Scientist: The target is a CYTH domain-containing protein from the Patescibacteria group: MKLHFKGQYQSNPRMLMRRCSYAEIRTREVSYARRLGGLEYPRFHAYVELTDDGFTVNLHLDQKRPSYGTHTAHSGEYEGELVESEGRRIKTVIEGMRLKK

The starting nanobody, numbered sequentially, is: QVQLQESGGGLVQAGGSLRLSCAASGRINSDAIMAWFRQTPGKEREFVAAIFWSSGGTLYADSVKGRLTISRGNAKNTVSLQMNVLKPDDTAVYYCAASQDEGGTLKTYWGQGTQVTVSS

The two are predicted to dock like this:
Amino acid sequence: MKLHFKGQYQSNPRMLMRRCSYAEIRTREVSYARRLGGLEYPRFHAYVELTDDGFTVNLHLDQKRPSYGTHTAHSGEYEGELVESEGRRIKTVIEGMRLKK
Amino acid sequence: QVQLQESGGGLVQAGGSLRLSCAASGRINSDAIMAWFRQTPGKEREFVAAIFWSSGGTLYADSVKGRLTISRGNAKNTVSLQMNVLKPDDTAVYYCAASQDEGGTLKTYWGQGTQVTVSS
């Protein structure tokens, strides 16, 4: 599920994601996670990409750690009710931090 | 500020059924995710099932799909875990958990747990 945020916000995308209760993950790419129950998995996982007029949040759900030798991709194959509900929550939080002109 | 209390655990024969309940007191936000986890001695807690409080969307661990069902309970602020076709490997302490955003911080609350024992 991809969320698009256009315009100006009170903070940079990293801080906006923290305000959504997402923690930064230190991997080869910067990403963000929200754990469902305090364990590493299952978790919501998000990639943030800057655009010309804002940024995007690409949200998905990871149920378990990828196997090392399988190269299993956790693409957006399951855009289920959980991901859509979390996406609405994220949108509400971030839009609440929009700068007014 | 949320307190969780599990109930419904016990001893059951393999192939049997059991219904767990979790009652929440305190404020449950619309963004809340209610979940069941389980733990056997000497192992880490593992995820069983989750339900989104407002939408009713659900998620299951692969090991329990088709056998266990999470739903909102009949009483206010309750969730249930219907457990069917129980196996000895389902023996564990089952924990209710609630997760919600409180002022920009994710808060997780745990119940005390209820023992489920499946005899062969």
């Amino acid at each position: 599920m991809k969320l698009h945020f256009k315009g100006q916000y009170q903070s940079n995308p990293r801080m906006l994601m923290r305000r959504c209760s997402y923690a930064e993950i230190r991997t080869r790419e910067v990403s963000y996670a929200r754990r469902l129950g305090g364990l590493e998995y299952p978790r919501f996982h998000a990639y943030v990409e800057l655009t010309d007029d804002g940024f995007t949040v690409n949200l998905h759900l990871d149920q378990k750690r990828p196997s090392y030798g399988t190269h299993t991709a956790h693409s957006g194959e399951y855009e289920g009710e959980l991901v859509e509900s979390e996406g609405r929550r994220i949108k509400t939080v971030i839009e609440g931090m929009r700068l007014k002109k | 500020q949320v307190q969780l209390q599990e109930s419904g655990g016990g001893l059951v024969q393999a192939g049997g059924s059991l219904r767990l309940s979790c009652a929440a007191s305190g404020r449950i936000n619309s963004d809340a995710i209610m979940a069941w986890f389980r733990q056997t001695p000497g192992k880490e807690r593992e995820f069983v099932a989750a339900i989104f409080w407002s939408s009713g969307g659900t998620l299951y661990a692969d090991s329990v799909k088709g056998r266990l069902t999470i739903s909102r309970g009949n009483a206010k602020n309750t969730v249930s875990l219907q457990m069917n076709v129980l196996k000895p490997d389902d023996t564990a302490v089952y924990y209710c958990a609630a997760s919600q955003d409180e002022g920009g911080t994710l808060k997780t609350y745990w119940g005390q747990g209820t023992q489920v024992t499946v005899s062969s």

Colleague: All structures and binding effects here are computed, not measured.

Scientist: What do F52Y and L106Q do together? The binder's F52, in CDR2, rests against target F44 and L82, and its L106, in CDR3, against target R34.

Colleague: Predicted binding is greatly improved, and both mutations carry forward. Y52 lies along the target helix at L82, S85 and E86, hydrogen bonding to E86. Q106 hydrogen bonds to target R34 and the R35 backbone. Both add polar partners that the old hydrophobic side chains could not supply, so either may be responsible.

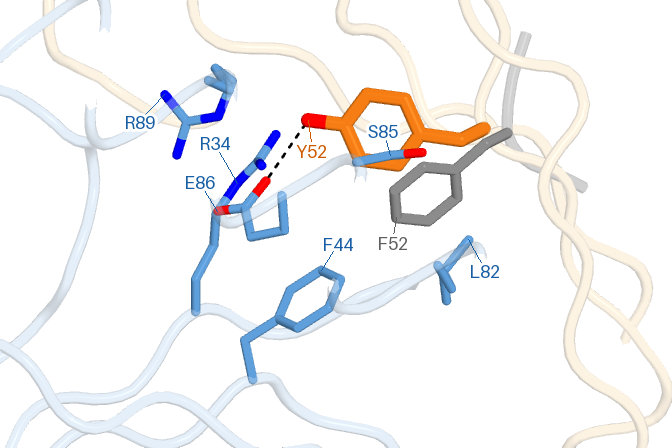
F52Y near target F44, L82, S85 and E86, with the old side chain gray, the new one orange and target residues blue. Each close-up shows one of several predicted models, with close polar atoms joined by dashes; a bond that most other predictions lack is treated as absent in the text.

Scientist: What about Y52N, replacing that tyrosine, with G104Q at a CDR3 glycine that has no steady contact?

Colleague: Predicted binding is reduced. N52 only grazes target L82 and S85, Q104 hardly reaches target R19, and binder Q106 loses its bond to R34. Asparagine is probably too short to replace the ring.

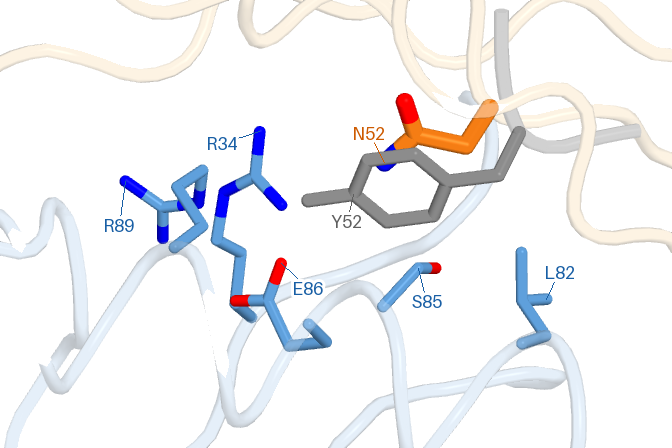
Y52N near target L82, S85 and E86.

Scientist: And Y52S alone, keeping a hydroxyl where tyrosine bonds to target E86?

Colleague: That also reduces predicted binding. Serine merely brushes L82 and S85 and misses E86. The hydroxyl apparently needs the ring to carry it far enough.

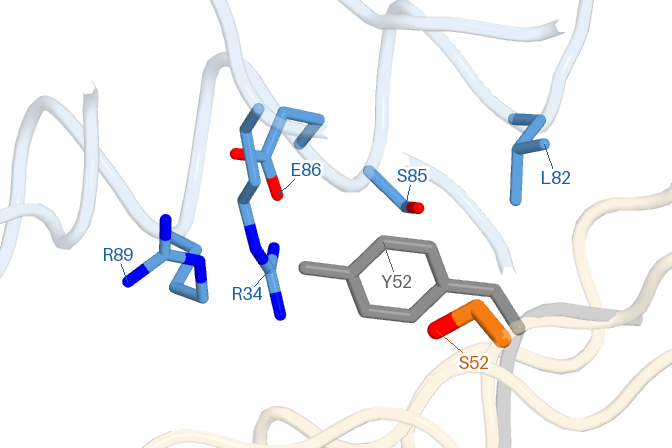
Y52S near target L82, S85 and E86.

Scientist: Suppose Y52F removes that hydroxyl, while S99G removes a CDR3 serine bonded to the target's L36 backbone.

Colleague: Predicted binding is sharply reduced, and no reliable pose emerges. Two hydrogen-bonding groups disappear, and glycine may loosen the loop. The starting design docks with F52, so phenylalanine alone is an unlikely explanation.

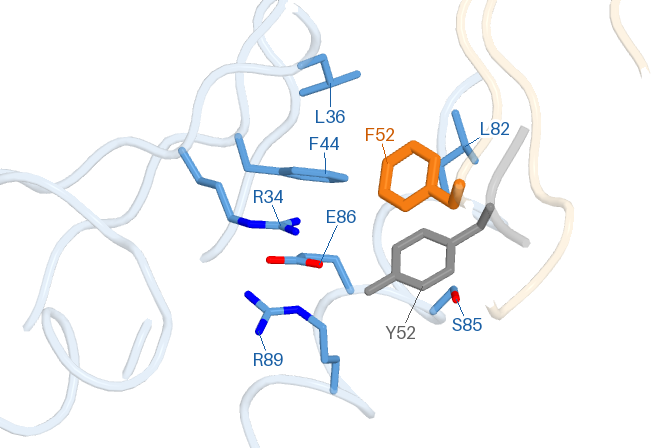
Y52F near target F44, L82, S85 and E86.

Scientist: D101 in CDR3 hydrogen bonds to target S21. How does D101E fare?

Colleague: Predicted binding is essentially unchanged, so D101 stays. Glutamate makes the same bond, suggesting room for either length.

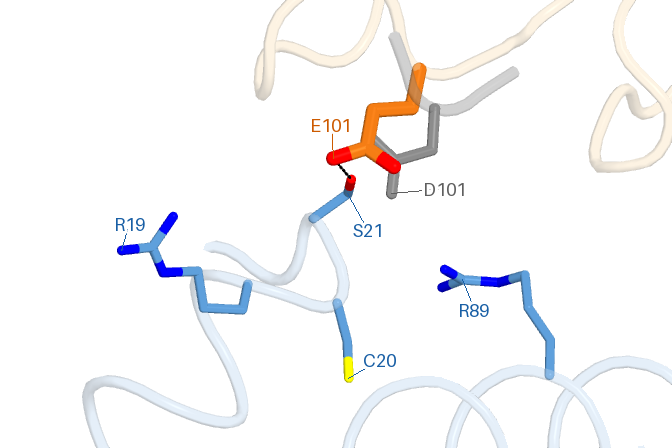
D101E near target R19, S21 and R89.

Scientist: What if Y52S is paired with Q106I? The old residues bond to target E86, and to R34 and the R35 backbone, respectively.

Colleague: The pair reduces predicted binding. S52 bonds to target S85, and I106 leans on target S21 and R34 but cannot replace glutamine's hydrogen bonds. Y52S is unfavorable by itself, so isoleucine's share is unclear.

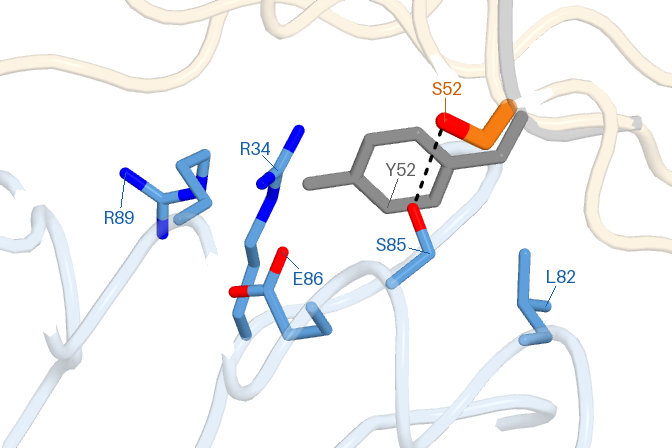
Y52S near target L82, S85 and E86.

Scientist: T105 in CDR3 makes no lasting contact. Does T105H matter?

Colleague: It leaves predicted binding about the same and is not kept. Histidine finds no steady partner either, although binder T58 loses its backbone bond to target E81.

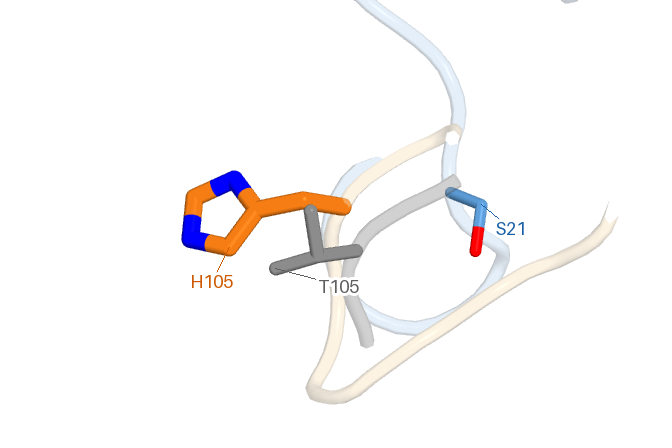
T105H near target S21.

Scientist: What happens with T58Y, at that CDR2 residue whose backbone bonds to target E81?

Colleague: Predicted binding is reduced. Tyrosine touches E81 and hydrogen bonds to it, but the backbone bond is gone. Perhaps that trade is unfavorable; the contacts alone don't settle it.

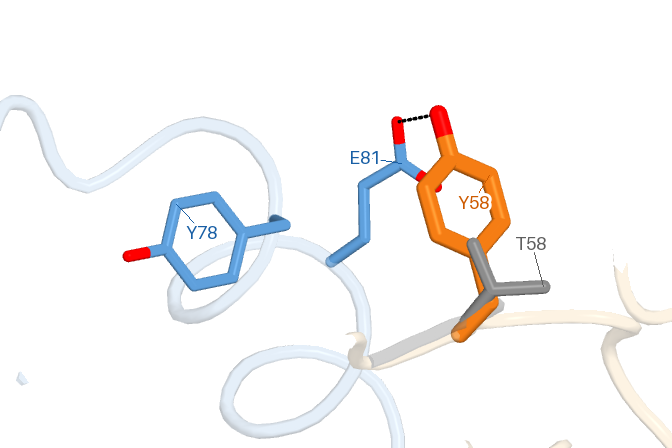
T58Y near target Y78 and E81.

Scientist: How about Y52H with T58S, changing the residues bonded to target E86 and E81?

Colleague: Together they reduce predicted binding. H52 contacts only target S85, while S58 bonds to E81 through its side chain instead of its backbone. The smaller ring's loss of L82 and E86 is a plausible cause.

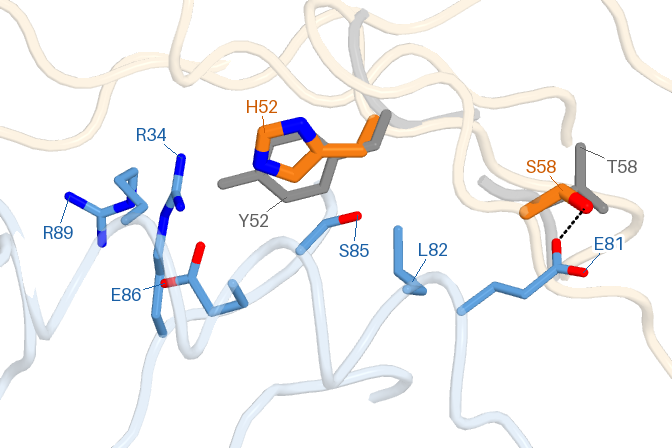
Y52H and T58S near target E81, L82, S85 and E86.

Scientist: I33 in CDR1 sits against target L36 and F44, and S55 in CDR2 bonds to target S85. What do I33F and S55D do?

Colleague: Predicted binding is greatly reduced, with no trustworthy pose. Phenylalanine might crowd the hydrophobic patch, or aspartate might be repelled by the helix's glutamates. Their effects can't be separated.

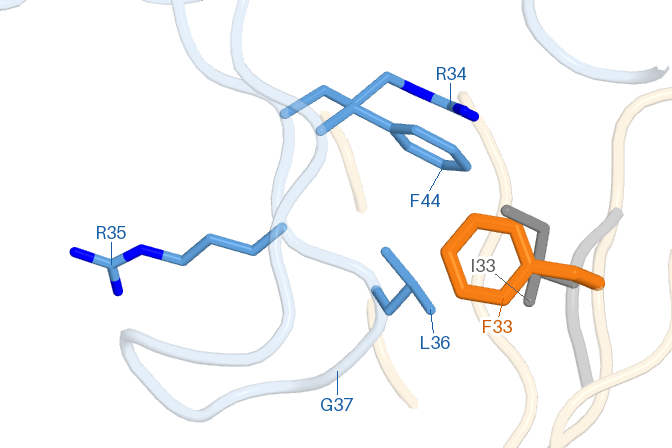
I33F near target R34, L36 and F44.

Scientist: And Y52N with T58D, again replacing the partners of target E86 and E81?

Colleague: There is a large reduction in predicted binding. Both new residues scarcely touch the helix, and binder Q106 loses its bond to target R34. Beyond the missing ring, placing a negative charge beside E81 probably hurts.

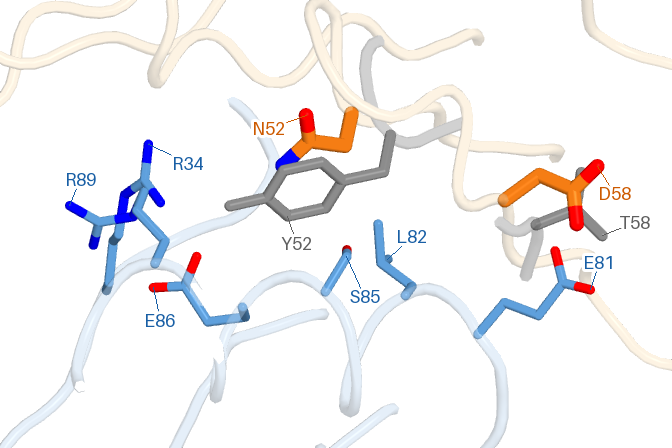
Y52N and T58D near target E81, L82, S85 and E86.

Scientist: Y52W puts a larger ring where tyrosine meets target L82, S85 and E86. What follows?

Colleague: Predicted binding is strongly reduced, and the complex has no dependable arrangement. Tryptophan may be too wide or wrongly shaped for this site.

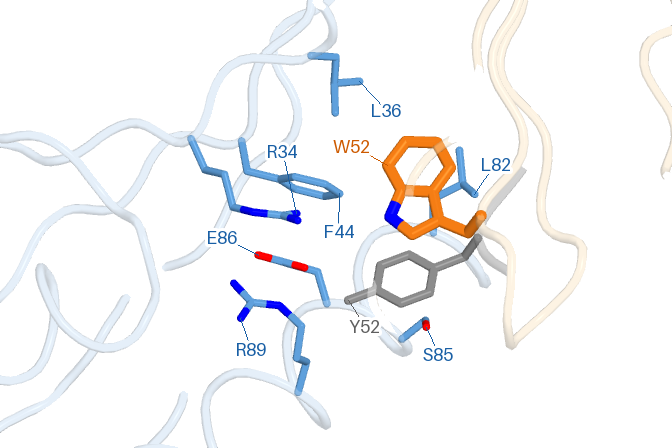
Y52W near target F44, L82, S85 and E86.

Scientist: What about D101P and G104Y? D101 bonds to target S21, while G104 has no stable partner.

Colleague: Predicted binding is improved, and this becomes the best design so far. P101 nestles against target S21 and R34. Y104 lies against target R18 and R19 and hydrogen bonds to R19. Aromatic rings suit arginine's flat end, and proline may stiffen CDR3, but neither mutation is isolated.

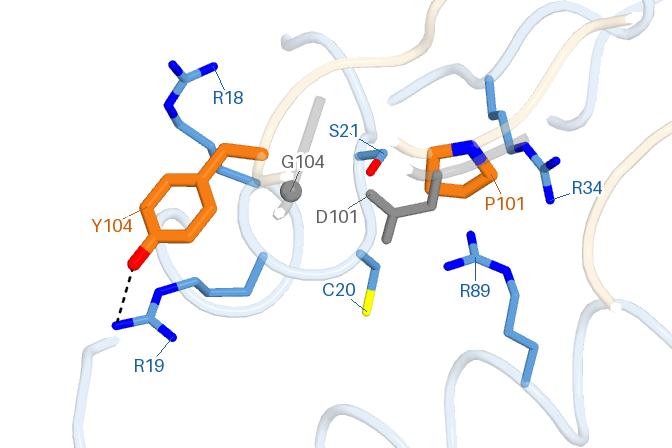
D101P and G104Y near target R18, R19, S21 and R34.

Scientist: In that design, Y52 touches target F44 as well as L82, S85 and E86. How does Y52M compare?

Colleague: It reduces predicted binding. Methionine keeps the three helix contacts but lacks the E86 hydrogen bond, and both it and binder I33 lose F44. Reach alone seems insufficient.

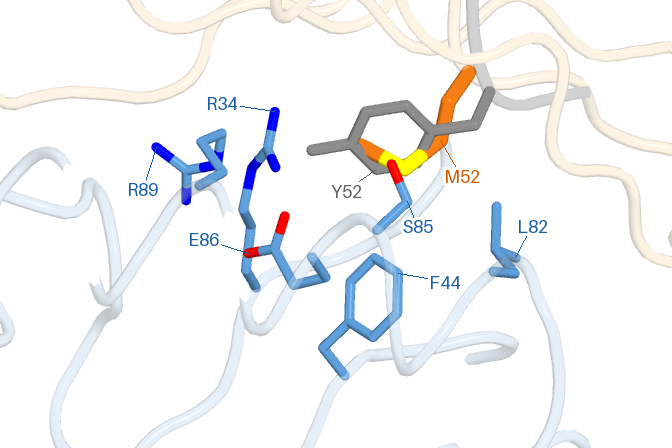
Y52M near target F44, L82, S85 and E86.

Scientist: And I33L, where isoleucine contacts target L36 and F44?

Colleague: Predicted binding is reduced. Leucine touches the same two residues, so the contacts don't explain it. Isoleucine's branching may fit better.

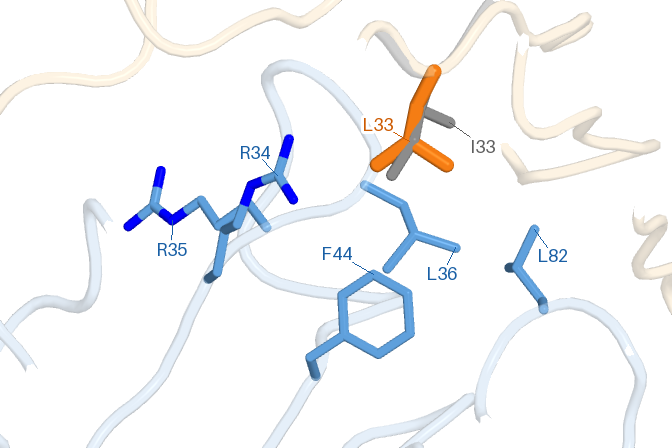
I33L near target L36 and F44.

Scientist: What does S99D do to the serine bonded to the target's L36 backbone?

Colleague: It improves predicted binding, giving a new best design so far. D99 rests on target L36 and bonds to the G37 backbone, while its own backbone bonds to target R34. Binder I33 gains contact with R34 and binder F37 with L36, though Y104 loses its bond to R19. Aspartate can accept hydrogen bonds from backbone amides, which may seat the binder better against this loop.

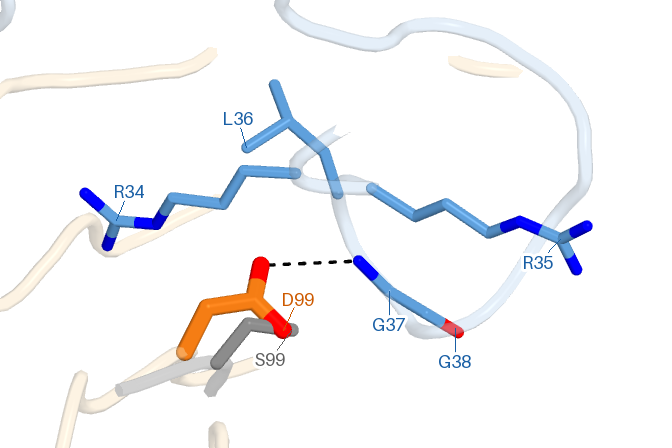
S99D near target R34, L36 and G37.

Scientist: What if D99S reverses that, alongside G56L at a CDR2 glycine that just skims target E81?

Colleague: Predicted binding is reduced. L56 finds no steady contact, S99 only brushes the target from R34 to G38, and those added I33 and F37 contacts vanish. That fits a role for aspartate, though leucine may also cost something.

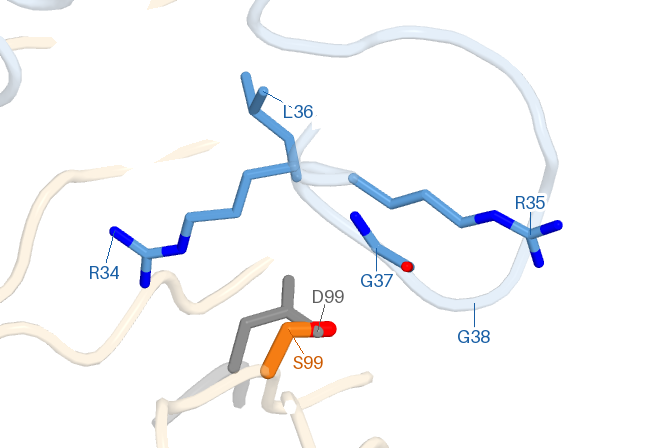
D99S near target R34, L36 and G37.

Scientist: Which design is best overall?

Colleague: The one carrying F52Y, S99D, D101P, G104Y and L106Q. Its predicted binding is greatly improved over the start, with a confidently modelled interface: QVQLQESGGGLVQAGGSLRLSCAASGRINSDAIMAWFRQTPGKEREFVAAIYWSSGGTLYADSVKGRLTISRGNAKNTVSLQMNVLKPDDTAVYYCAADQPEGYTQKTYWGQGTQVTVSS

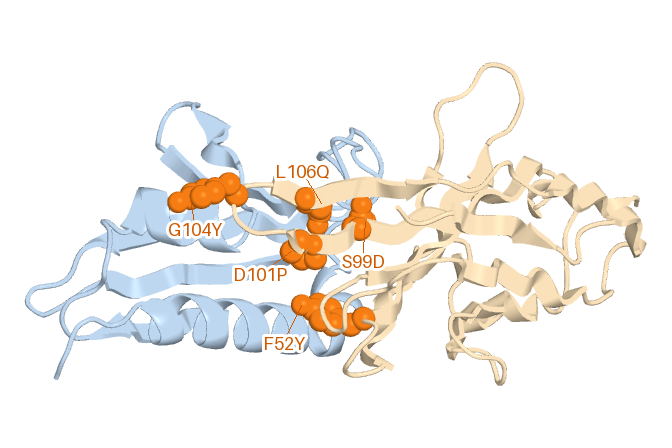
The final complex, with the target pale blue, the binder pale orange and side chains that differ from the start as orange spheres.

Scientist: So what does this target want from a binder?

Colleague: Against the target helix from E81 to E86, the predictions favor tyrosine at binder position 52, combining packing with a bond to E86, flanked by the small, polar S55 and T58. Around target R34, L36 and G37, they favor isoleucine at 33 and aspartate at 99, supported by framework F37. Glutamine at 106 hydrogen bonds to target R34 and R35, proline at 101 packs against R34 and R89, and tyrosine at 104 covers M15, R18 and R19, though these three are favored only as parts of paired mutations.

The predictions argue against shorter, bulkier or purely hydrophobic replacements for Y52, leucine at 33 and tyrosine at 58. Less certainly, they disfavor phenylalanine at 33, glycine at 99 and acidic side chains at 55 or 58, beside the target's glutamates.